A tryptophan sits in a strand of the target, not far in sequence from a run of three arginines and a lysine. The target was the lineage-specific thermal regulator protein from Planctomycetaceae, possibly a single domain of it, and the binder was a helical minibinder of 74 residues.

Target sequence: MASPNASPERLSPDLVRGSLDLMALATLAEGPAYGLAVQQRLRAASGGLVEANPGTLYPLLHRLEADGLIAADWRTEEGRRRKWYALTAAGRGKLTDRAAQWYAYAEMVRGLLEPAVGPPVLAPKPA

Starting binder sequence: MSEEQREEVMAFLEDVFDNLAEQYLASGDRSLEAQRNLLNKMLADAKEFKPMDEEVYQRLLKLAFKTYEKAINQ

Predicted complex (target, then binder):
């Protein structure tokens, strides 16, 4: 099936940056993860559209930890010592609240855009 | 660089190494062998230096991620 869909190759940095903490929290809702695993979850969930290099990812994780939204725990598995991150109760609440706000925002923006540029070609209808 | 930061960098580099090694074995692609060897060098160097300053830490992370990205996009 050769689809001529005009999917973006990459989202704009501004759009990604405004949501990266929300996305990181969402990946940790699947369960605890160490840094590379968080990065892999972000890449997989976005279909490769989100750039999450370690120079961006680790400062974000450290800020979320300092804010009490995630907690770190060093674990040894199969002789490997890794720093594992997990959502705290506060992080779960923040994720839920921010997700609700994001969905409300997206619906409002869509209502403004459709009269101006027509219905979406790429986005929420096709999977 | 704190000892915790050093440990986190080492753990990240070891994870990248394992992922690259798995891809190399699965594909048989000789171009990944050079990337694997580079990561081996980075890991050995990171284990030897003390203390690790922030500039060295950021450089190692950048290089490891670049090497990893190349492997997963091939």
């Amino acid at each position: 099936m050769a689809s001529p869909n005009a999917s973006p190759e990459r989202l704009s940095p501004d759009l990604v940056r405004g949501s990266l903490d929300l996305m990181a929290l969402a990946t940790l809702a699947e369960g605890p993860a160490y840094g590379l695993a968080v990065q892999q979850r972000l890449r997989a969930a976005s279909g490769g559209l989100v750039e999450a290099n370690p120079g961006t990812l680790y400062p974000l994780l450290h800020r979320l930890e300092a804010d009490g939204l995630i907690a770190a725990d060093w674990r040894t598995e199969e002789g490997r010592r890794r720093k594992w991150y997990a959502l705290t109760a506060a992080g779960r609440g923040k994720l839920t609240d921010r997700a609700a706000q994001w969905y409300a925002y997206a619906e409002m923006v869509r209502g403004l855009l459709e009269p101006a540029v027509g219905p979406p070609v790429l986005a929420p209808k096709p999977a | 660089m704190s000892e915790e930061q050093r440990e986190e960098v080492m753990a990240f580099l070891e994870d990248v190494f394992d992922n690259l090694a798995e891809q190399y074995l699965a594909s048989g692609d000789r171009s990944l062998e050079a990337q694997r060897n580079l990561l081996n060098k980075m890991l050995a160097d990171a284990k030897e230096f003390k203390p690790m300053d922030e500039e060295v830490y950021q450089r190692l992370l950048k290089l490891a991620f670049k090497t990893y990205e190349k492997a997963i996009n091939q």

Nothing was measured in a laboratory: every structure and outcome described here was computed. Each mutant was compared with the baseline, the best design up to that point. The starting binder served as the initial baseline, although it could not be placed reliably on the target.

E22→K, in the binder's first helix, was predicted to be harmful. The change turned a negative side chain positive, but neither version had a dependable pose, so no contact explained the decline.

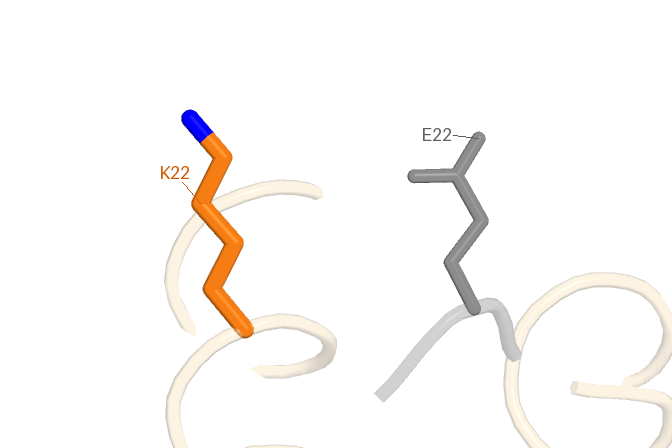
E22→K, with the old binder laid onto the new pose, the old side chain gray and the new one orange; target residues, blue in the close-ups, are too distant to be drawn here. The close-ups each come from a single predicted structure, whose polar contacts are dashed; the discussion ignores those that don't recur across predictions.

E4→W + L61→A was predicted to be harmless, though it brought no gain. It added a large aromatic ring to the first helix and trimmed a hydrophobic side chain in the third. The placement of both positions on the target stayed uncertain, and the baseline was kept.

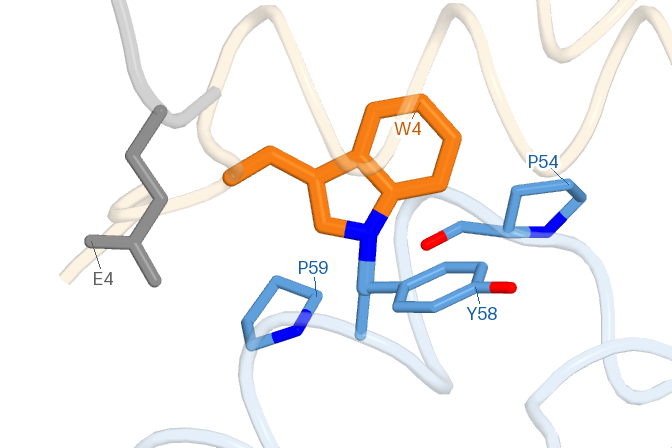
E4→W near target P54, Y58 and P59, with the old binder laid onto the new pose.

E14→Q came out about level with the baseline in the prediction. The neutral glutamine in the first helix lay against target R80, whereas the original glutamate had no reliable placement. This contact brought no clear advantage, and the change was not retained.

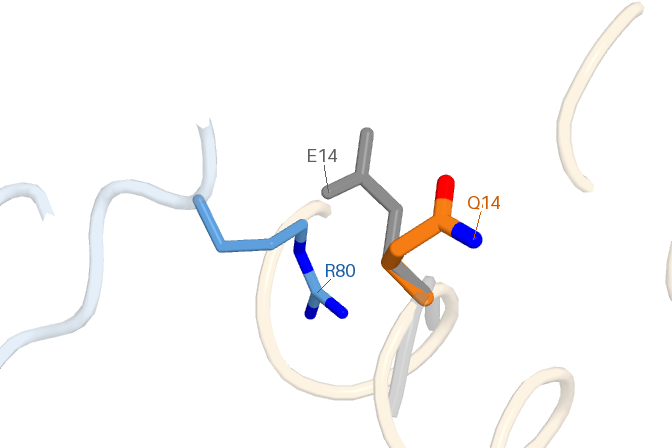
E14→Q beside target R80.

The double mutant E7→V + E8→M came out behind in the prediction. Two adjacent acids in the first helix became hydrophobic, with no trustworthy pose before or after. The loss could not be assigned to either change.

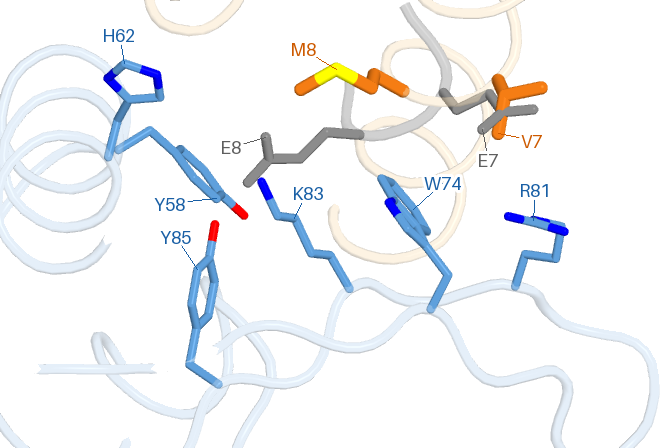
E7→V + E8→M near target Y58, H62, W74, R81, K83 and Y85.

E8→A + D18→E was predicted to be harmful. It removed one carboxylate from the first helix and extended the reach of another. The binder's placement again remained unresolved, leaving no contacts from which to infer a cause.

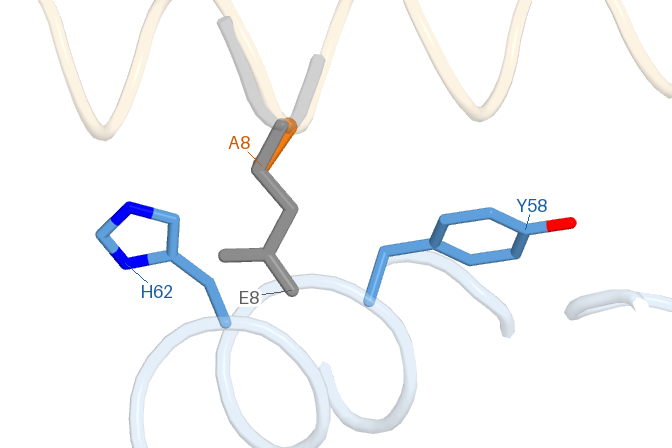
E8→A near target Y58 and H62, with the old binder laid onto the new pose.

N19→D + E33→A was predicted to be helpful, and both changes entered the baseline. The binder now had a defined pose, in which D19, in the first helix, grazed target L36 and Q40, while A33, in the second, made no persistent contact with the target. Such light contact did little to explain the gain, and neither change could be credited separately.

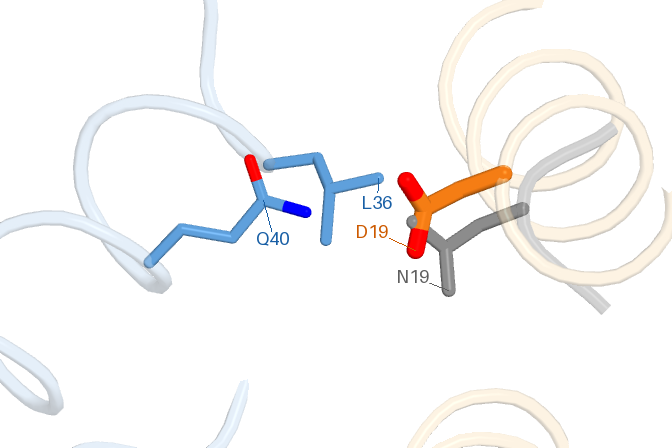
N19→D beside target L36 and Q40.

With V16→A + F65→K, the mutant came out far behind in the prediction. In the baseline, binder V16 in the first helix rested on target L36, and binder F65 in the third lay against target Q39, N53 and P54. The mutant no longer docked reliably. Shrinking one hydrophobic side chain and replacing the other with a charged one probably removed useful packing, or disturbed the binder's own fold, but their separate effects were unknown.

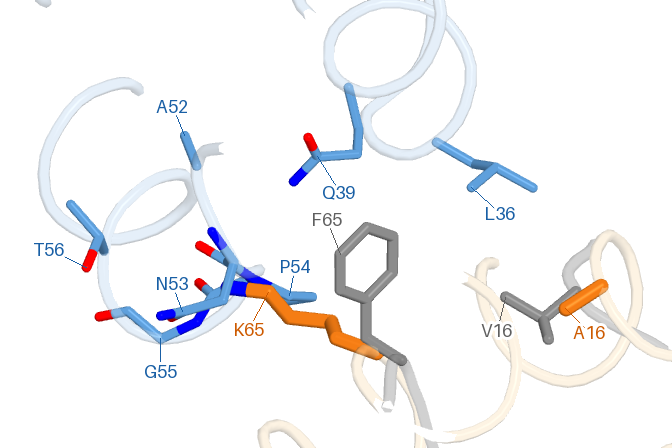
V16→A + F65→K, laid onto the earlier design's pose, near target L36, Q39, A52 and N53 to T56.

K47→E, in the second helix, was predicted to be very helpful and was carried into the baseline. Neither the lysine nor the glutamate touched the target consistently, yet the pose shifted. Binder Q5 gained packing and a hydrogen bond with target H62, and binder E8 gained a hydrogen bond to target Y58. Meanwhile binder E4 and E7 gave up their packing on target W74, and E4 lost its salt bridge to target K83. The effect thus appeared indirect, perhaps because a more negative binder suited the target's cluster of basic residues.

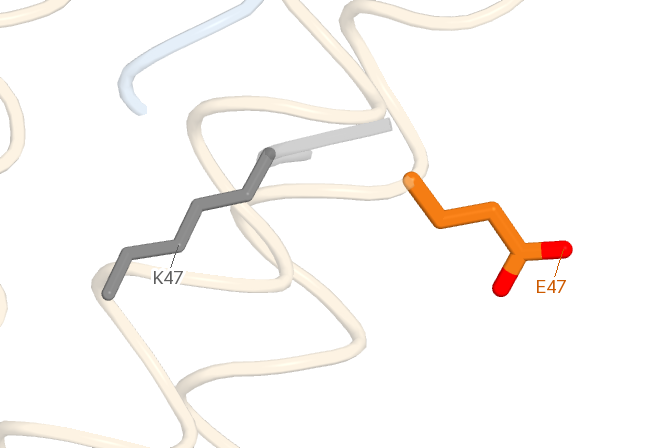
K47→E, with the old binder laid onto the new pose and no target residue near enough to be drawn.

The prediction put V9→W far behind. Both side chains at this first-helix position packed against target Y58, but in the mutant binder F49 lost contact with Y58 and binder M52 with target P59. Binder E8 also moved away from the like charge of target E65, which evidently did not compensate. The bulky indole may have held the second helix off a surface that valine had left accessible.

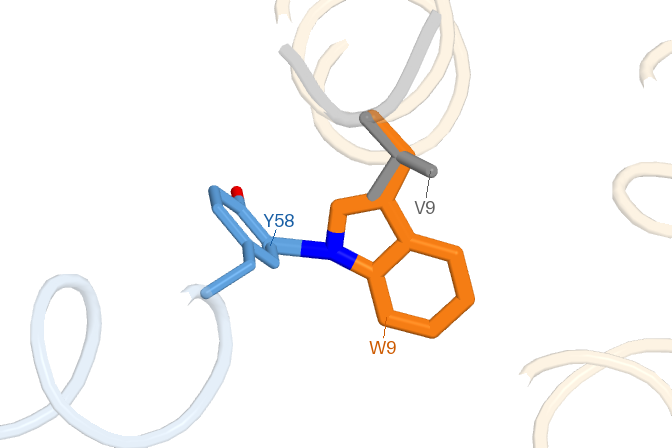
V9→W against target Y58.

D19→V + E48→D was predicted to be very harmful. In the baseline, binder D19 packed on target L36, while binder E48, in the second helix, lay against target N53 and G55 and hydrogen-bonded to N53 and the G55 backbone. The mutant had no credible pose. A shorter acid at 48 may have fallen short of these partners, although the branched, nonpolar valine at 19 could equally have been responsible.

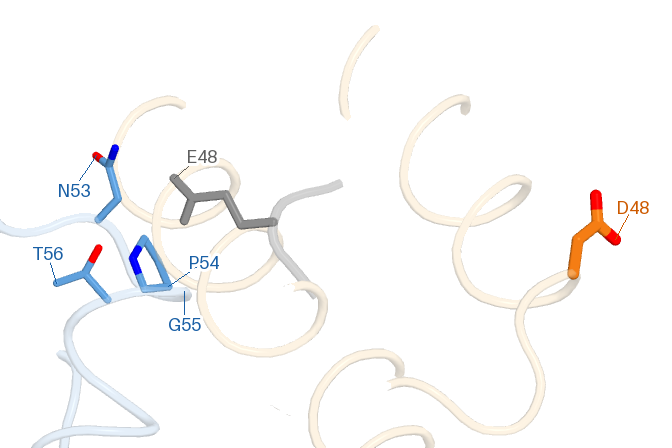
E48→D, laid onto the earlier design's pose, near target N53, P54, G55 and T56.

E7→D + E48→Q came out far behind in the prediction. Binder E7 had only brushed target W74 and R81, and the aspartate now packed on W74. At position 48, the glutamine kept none of the glutamate's steady contacts with target N53 and G55. Losing that second-helix attachment was a plausible cause, though the paired changes left it unproven.

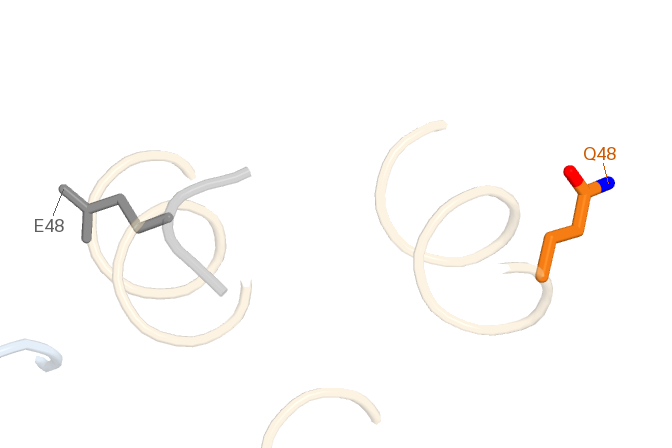
E48→Q, with the old binder laid onto the new pose and no target residue within drawing range.

E14→W was predicted to be strongly harmful. The glutamate had packed on target R80 and formed a salt bridge with it; the tryptophan kept the packing and made a backbone hydrogen bond to R80, but could not pair with its charge. The pose shifted, bringing binder V16 onto target L36 and binder F65 onto target N53 and P54, while separating binder Q5 from target H62 and binder F12 from target L57. Since glutamine had been tolerated here in the starting design, bulk may have mattered as well as charge.

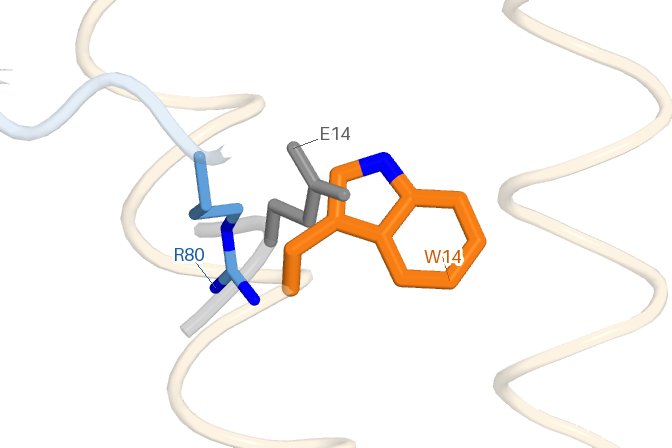
E14→W beside target R80.

On its own, E8→M came out far behind in the prediction. Binder E8 had packed among target Y58, W74 and K83, with a hydrogen bond to Y58 and a salt bridge to K83, despite lying near the negative target E65. Methionine offered similar length but neither polar interaction, and the binder lost its defined placement. This suggested that the site needed the carboxylate and that packing alone was insufficient.

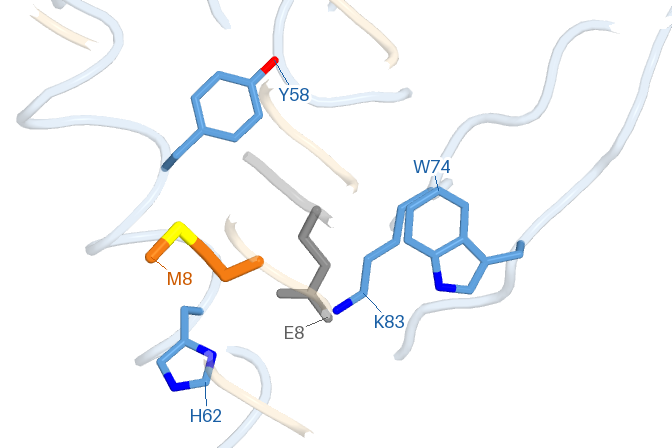
E8→M near target Y58, H62, W74 and K83.

D19→E was predicted to be very harmful. The aspartate had rested on target L36, whereas the glutamate mutant could not be docked with any certainty. Charge was conserved, so the extra methylene was the likely problem, although that one contact did not reveal why the penalty was so large.

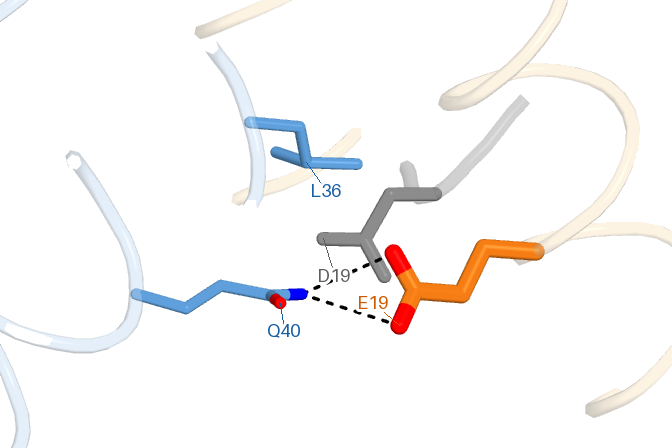
D19→E near target L36 and Q40.

In the prediction, E48→L was harmless, and the baseline stayed as it was. Leucine gave up the hydrogen bonds to target N53 and the G55 backbone but still packed on both residues. Those bonds therefore seemed dispensable as long as the side chain stayed seated on this patch. That reading also fitted the aspartate and glutamine mutants, neither of which held the contact, although each carried a second change.

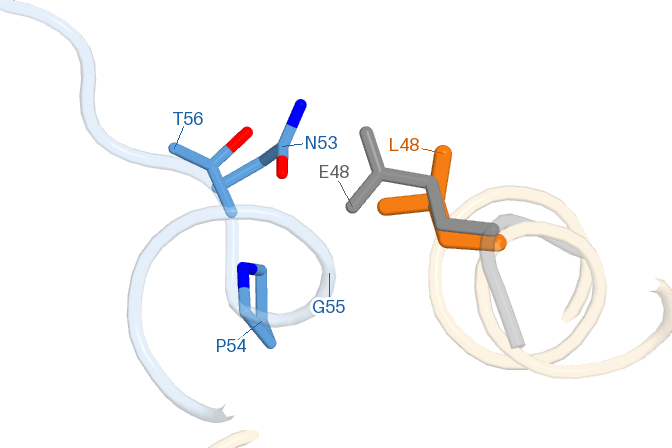
E48→L beside target N53, P54, G55 and T56.

E8→R + D45→E finished far behind in the prediction. The arginine still packed on target Y58 and K83 and formed a salt bridge with target E65, but it lost the Y58 hydrogen bond and the W74 contact, and placed a positive charge beside K83. Position 45, in the binder's second helix, packed on target P54 with either acid, while binder E48 lost its hydrogen bond to the target G55 backbone. Charge reversal at 8 seemed the likelier cause, though it was not isolated.

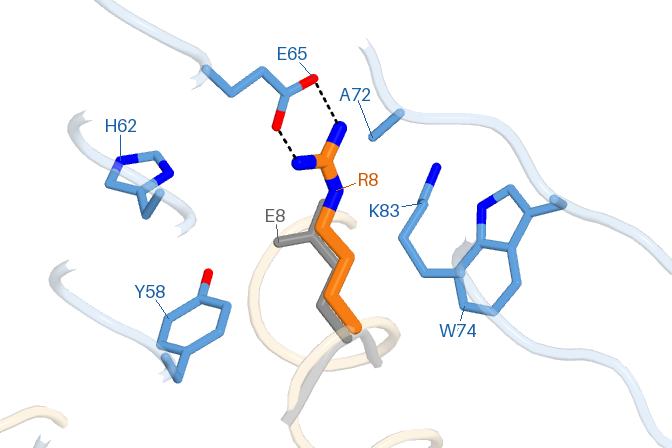
E8→R among target Y58, H62, E65, A72, W74 and K83.

The best design overall carried N19→D + E33→A + K47→E. It came out far ahead of the start in the prediction, with a confidently modelled interface formed by its first two helices.

Final binder sequence: MSEEQREEVMAFLEDVFDDLAEQYLASGDRSLAAQRNLLNKMLADAEEFKPMDEEVYQRLLKLAFKTYEKAINQ

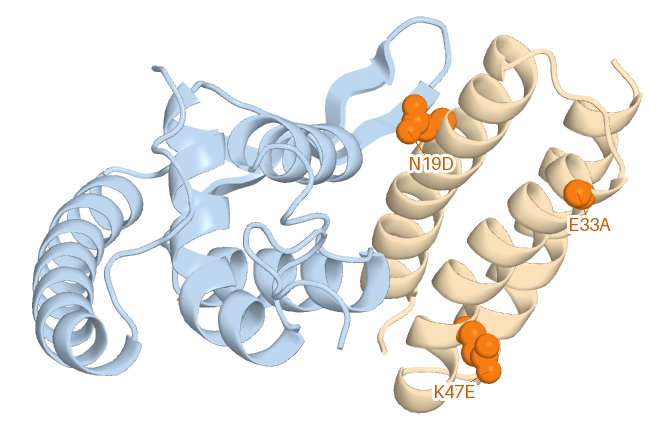
The final complex, with the target pale blue, the binder pale orange and the side chains that differ from the start as orange spheres.

For this target, the predictions favored a hydrophobic center bordered by acidic side chains. At the center, binder F12 lay across target G35, L36, P54, L57 and Y58, and binder F49 covered target P54, G55 and Y58. Binder L13, V16 and M52 added nonpolar packing on the target's P54 to P59 stretch, and binder A11 met target W74. These roles rested on modelled contacts, as none of these positions was changed alone. Position 9, against target Y58, favored a compact valine over tryptophan.

At the border, the predictions favored glutamate at binder position 8, pairing with target Y58 and K83. Binder E14, D15 and D18 formed salt bridges with target R80, D15 also paired with target R82, and binder Q5 hydrogen-bonded to target H62. Position 19 did best with a short aspartate beside target L36, and position 48 accepted glutamate or leucine seated on target N53 and G55. Away from the contact surface, glutamate was strongly preferred to lysine at binder position 47.

The predictions argued against tryptophan at binder position 9 or 14, removal of the carboxylate at 8, and a longer acid at 19. With less certainty, they also disfavored aspartate or glutamine at 48 and the joint loss of the hydrophobic side chains at 16 and 65.